Researcher: A lone tyrosine is the only aromatic residue in this acid-rich site on a bacterial YdhG-like domain-containing protein.

The target is: MIEEVNGYIENSTDNNKEVLNVLRALIYELVPSVNEQYKWSRPVYATEKDFCYLKTTKKAVTLGFFEFGKIKTNCHLIEGTGKTMRHIKIKNVEEIEKFDINKMIKEVLK

The starting nanobody is: QVQLVESGGGLVQAGGSLRLSCAASGFTGPILMMAWYRQAPGKEREWVAAIFGRSGPTKYADSVKGRFTISRDNAKNTVYLQMNSLKPEDTAVYYCYVLARRSYWGQGTQVTVSA

Modeller: Every structure and change in binding here is predicted, not measured. Numbering runs sequentially along each chain, without an antibody scheme.

Researcher: Binder P57, in CDR2, rests on target P32, and L99, in CDR3, on target N21. Is predicted binding enhanced by P57R+L99H?

Modeller: No, greatly diminished. No reliable pose emerges. Both replacements add polarity, which may disrupt packing.

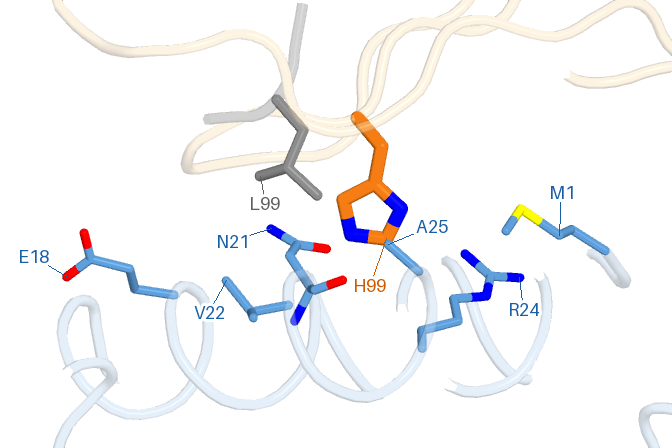
L99H near target N21 and V22, with the old side chain gray, the new orange and target residues blue. Dashes in these pictures mark polar contacts in a single prediction; only those that persist from model to model count as bonds in the text.

Researcher: Binder F52 lies against target A25 and Y28, while R102 grazes target E18. Sort F52L+R102S: stronger binder, weaker binder, or no change.

Modeller: A much weaker binder, as predicted. Its placement is uncertain, so contacts cannot explain why.

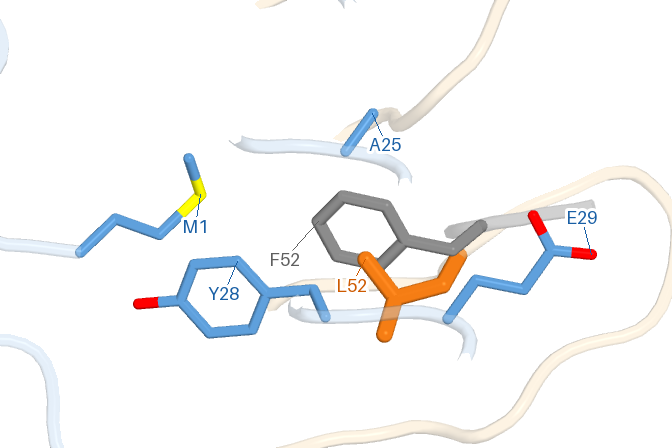
F52L beside target A25 and Y28.

Researcher: Next to R102, binder S103 hydrogen-bonds to target N21 and, through its backbone, E18. Does R102K+S103D enhance predicted binding?

Modeller: No, it sharply reduces it. There is no dependable pose, and neither replacement can be singled out.

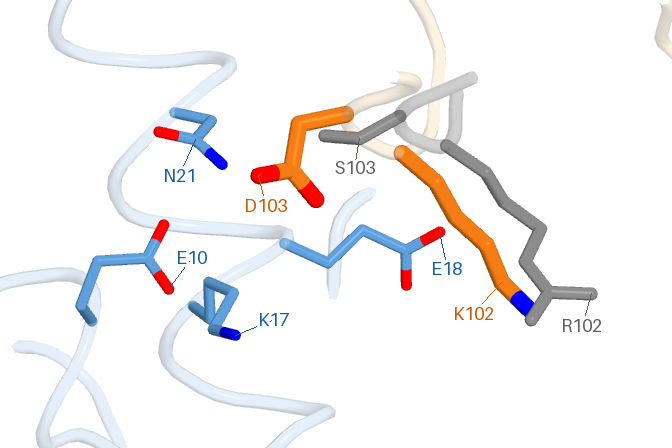
R102K+S103D near target E18 and N21.

Researcher: Binder P57 meets target P32, while L99 and, faintly, Y97 touch target N21. Is modelled binding enhanced by P57T+Y97T+L99K?

Modeller: No, greatly diminished. The complex is unresolved, though lost hydrophobic packing could contribute.

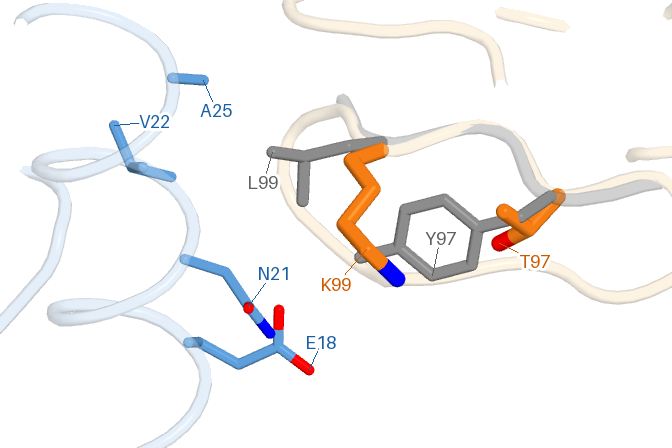
Y97T+L99K overlaid on the earlier pose, near target N21.

Researcher: Binder R101 forms a salt bridge with target E94; P57 and S103 have their original contacts. Is P57L+R101N+S103P stronger, weaker or unchanged?

Modeller: Much weaker in the prediction, with no settled pose. Asparagine lacks the bridging charge and proline lacks a backbone NH; either might matter.

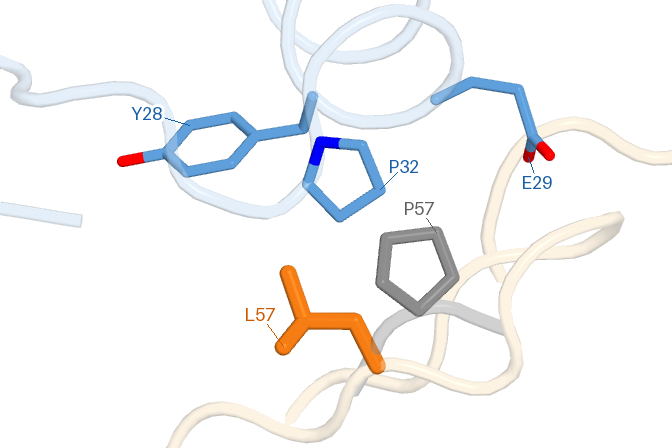
P57L beside target Y28, E29 and P32.

Researcher: Binder R102 skims target E18, and S103 bonds to target E18 and N21. Does R102N+S103R enhance binding?

Modeller: No, predicted binding falls steeply, leaving no trustworthy pose. An arginine next door apparently cannot stand in for the original pair.

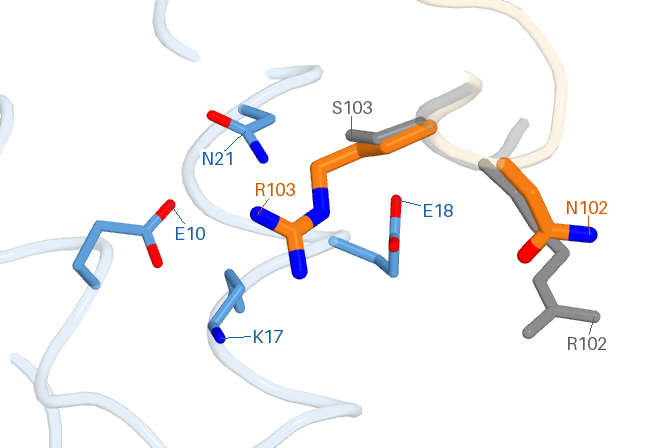
R102N+S103R overlaid on the earlier pose, near target E18 and N21.

Researcher: Binder L32 touches target V22, F52 covers target A25 and Y28, and S103 retains its hydrogen bonds. Is predicted binding enhanced by L32K+F52Y+S103G?

Modeller: No, greatly diminished, so the starting design remains the current lead. The pose is uncertain, but placing lysine against valine may be costly.

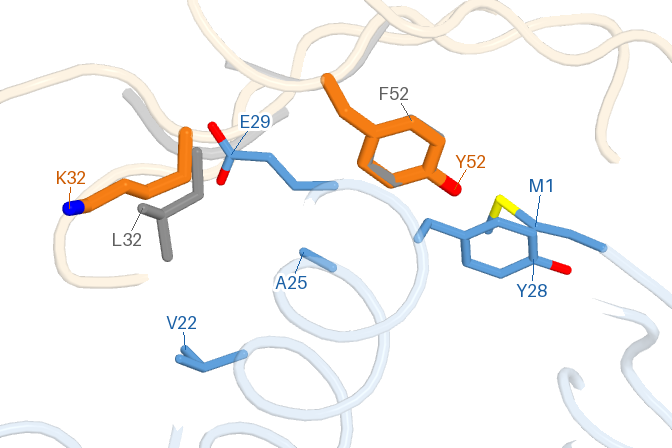
L32K+F52Y near target V22, A25 and Y28.

Researcher: Binder A100 brushes target V22, and S103 bonds to target E18 and N21. Sort A100N+S103E: stronger, weaker or unchanged.

Modeller: A stronger predicted binder, and now the current lead. N100 still only brushes V22; E103 keeps the N21 bond but loses E18. Binder P57 gains target Y28, R101 gains target V93, and binder E46 no longer sits near the like-charged target E3. The benefit may come from this wider adjustment.

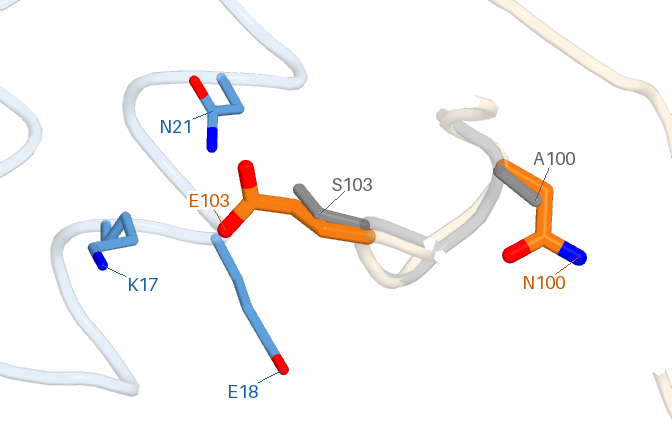
A100N+S103E near target K17, E18 and N21.

Researcher: Binder R54 grazes target E29, while L99 packs against target N21 and E103 bonds to it. Does R54K+L99I+E103A enhance binding?

Modeller: Yes, it enhances predicted binding, and all three carry forward. K54 has no stable contact, I99 keeps N21, and A103 skims target E10 and N21. Binder L32 gains target A25, and framework Y37 bonds to target N6 and the M1 backbone. These may outweigh packing lost by binder F52 and P57.

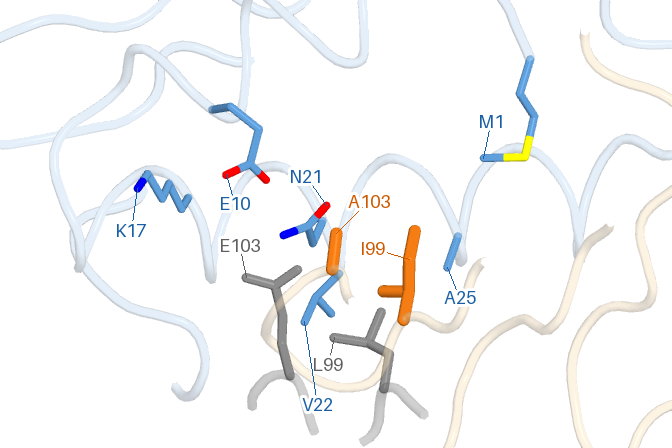
L99I+E103A near target E10 and N21.

Researcher: Binder F52 now contacts target M1, Y28 and E29, and P57 contacts target E29 and P32. Is predicted binding enhanced by F52A+P57A?

Modeller: Yes, enhanced, making this the current lead. A52 keeps E29 and A57 keeps P32. Binder M33 reaches target A25 and Y28, and K54 gains a backbone hydrogen bond with target E29. Smaller side chains plausibly let their neighbours settle closer.

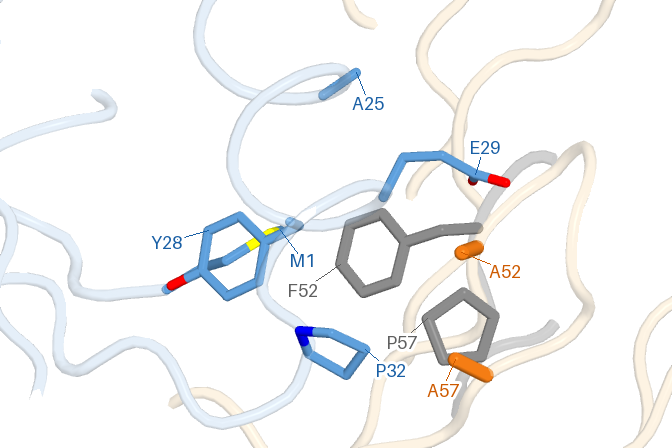
F52A+P57A beside target Y28, E29 and P32.

Researcher: Binder G53 lightly touches target E29, as A103 does target E10 and N21. R101 contacts target E18, N21 and V93 and bridges to E94. Is G53D+R101E+A103R stronger, weaker or unchanged?

Modeller: Much weaker, by prediction, without a reliable pose. New carboxylates facing target glutamates probably bring repulsion.

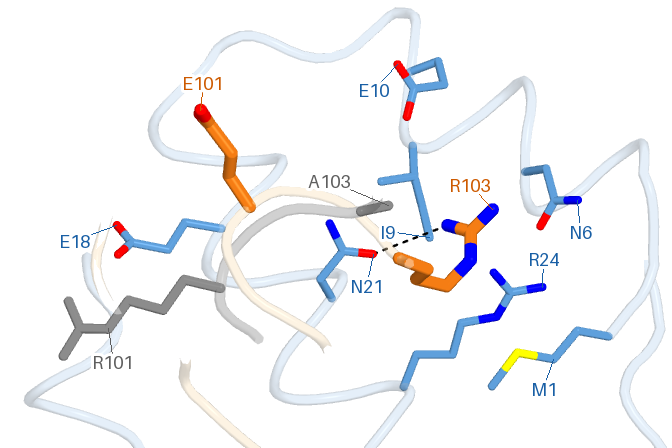
R101E+A103R near target E10, E18 and N21.

Researcher: Binder M33 packs against target M1, A25 and Y28, K54 holds target E29, and A103 skims target E10 and N21. Does M33E+K54R+A103T enhance binding?

Modeller: No, it greatly reduces predicted binding. E33 loses A25, while R54 and T103 preserve the old contacts. Burying a charge in that hydrophobic patch is the likeliest cost, though it is not isolated.

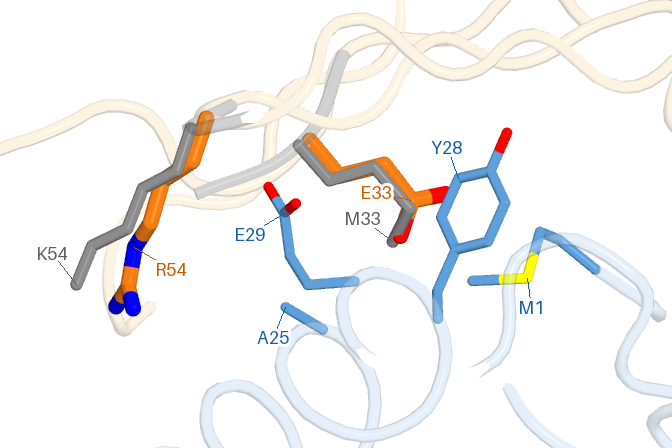
M33E+K54R beside target M1, A25, Y28 and E29.

Researcher: Binder M33 occupies that patch, G53 grazes target E29, and A57 rests on target P32. Is modelled binding enhanced by M33L+G53V+A57N?

Modeller: Yes, enhanced, and it becomes the current lead. L33 keeps the patch, V53 stays peripheral, and N57 adds a hydrogen bond to the target E29 backbone. Binder K59 gains target V34, and R102 bridges to target D14, although near the positive K17. The added polar contacts may explain the gain.

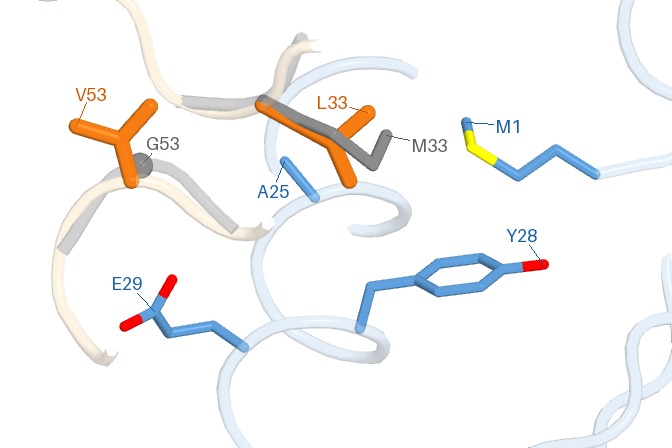
M33L+G53V near target M1, A25, Y28 and E29.

Researcher: Binder V53 scarcely reaches target E29, and A103 scarcely reaches target E10 and N21. Sort V53F+A103K: stronger, weaker or unchanged.

Modeller: A much weaker predicted binder. F53 adds no packing, and K103 forms a salt bridge with E10. Binder K59 loses packing against target V34, R102 loses it against target D14, and Y97 loses its bond to target N6. The new bridge may come at their expense.

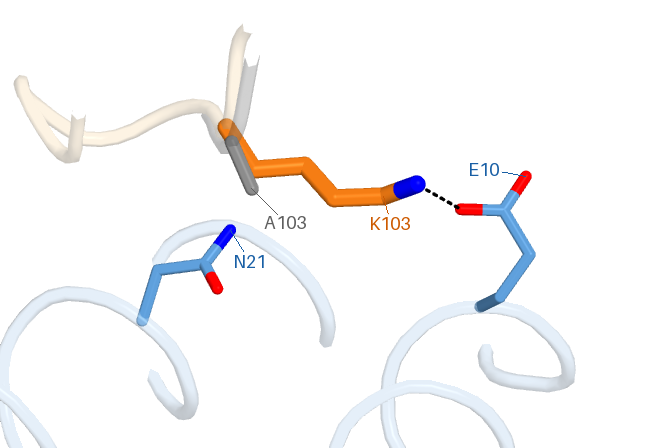
A103K beside target E10 and N21.

Researcher: Binder L32 sits against target V22 and A25, with A103 still marginal. Does L32M+A103H enhance binding?

Modeller: No, it reduces predicted binding. M32 keeps both partners, H103 bonds to target E10 and N21, and binder I99 gains A25. However, binder Y97 and R101 lose bonds to target N6 and N21 respectively, and R102 loses packing against target D14. Again, reaching E10 may disturb neighbouring contacts.

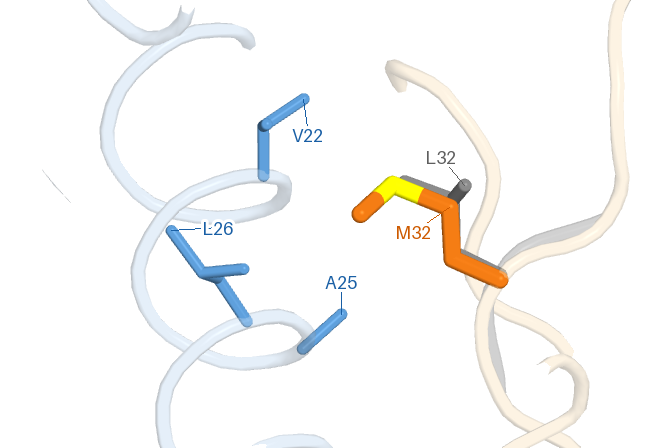
L32M beside target V22, A25 and L26.

Researcher: Binder L32 covers target V22 and A25, and R102 bridges to target D14 and E18. Is predicted binding enhanced by L32V+R102Y?

Modeller: No, diminished. V32 loses V22, and Y102 packs against and hydrogen-bonds to E18 but cannot form salt bridges. Shorter reach and lost charge could both contribute.

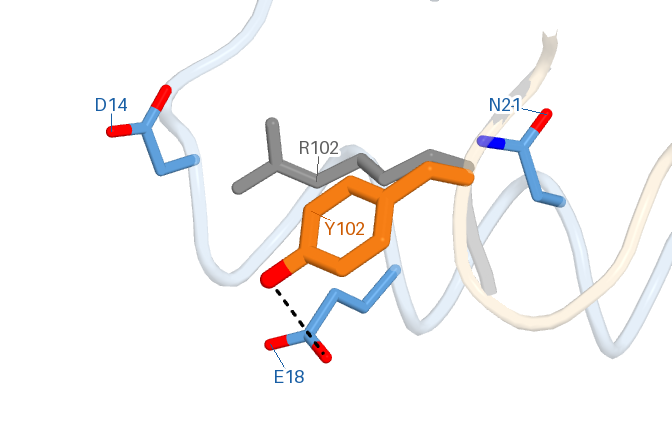
R102Y near target D14, E18 and N21.

Researcher: Which design is best overall?

Modeller: The one carrying M33L+F52A+G53V+R54K+P57N+L99I+A100N+S103A. It is predicted to bind far better than the start, with a confidently modelled interface.

Its sequence is: QVQLVESGGGLVQAGGSLRLSCAASGFTGPILLMAWYRQAPGKEREWVAAIAVKSGNTKYADSVKGRFTISRDNAKNTVYLQMNSLKPEDTAVYYCYVINRRAYWGQGTQVTVSA

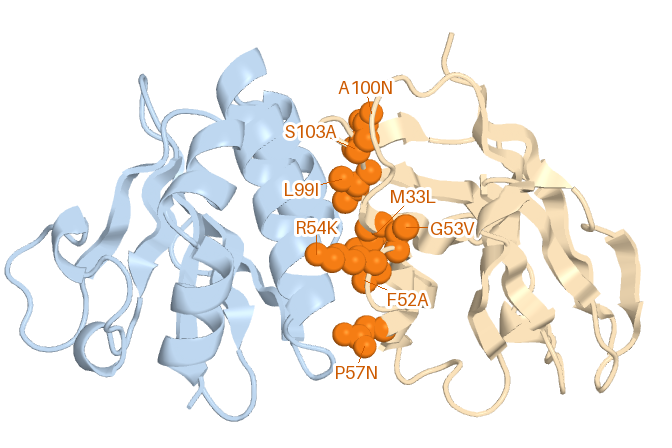
The whole final complex, target pale blue and binder pale orange, with changed side chains as orange spheres.

Researcher: What does this target want from a binder?

Modeller: The predictions favor hydrophobic cover for target M1, V22, A25 and Y28, supplied by binder L32, L33 and W47, with I99 against target N21. Around that, they favor arginines facing acids: binder R45 with target E3, R101 with target E18 and E94, and R102 with target D14 and E18. Binder Y37 and Y97 hydrogen-bond to target N6. In CDR2, a small residue at 52 accompanies hydrogen bonds from K54, S55 and N57 to target E29, while binder K59 lies against target Y28 and V34.

They disfavor charge at binder positions 32, 33 and 99, replacing R101 or R102, and trading A103 for a larger residue that reaches target E10. Because the replacements come in groups, each individual preference remains an inference.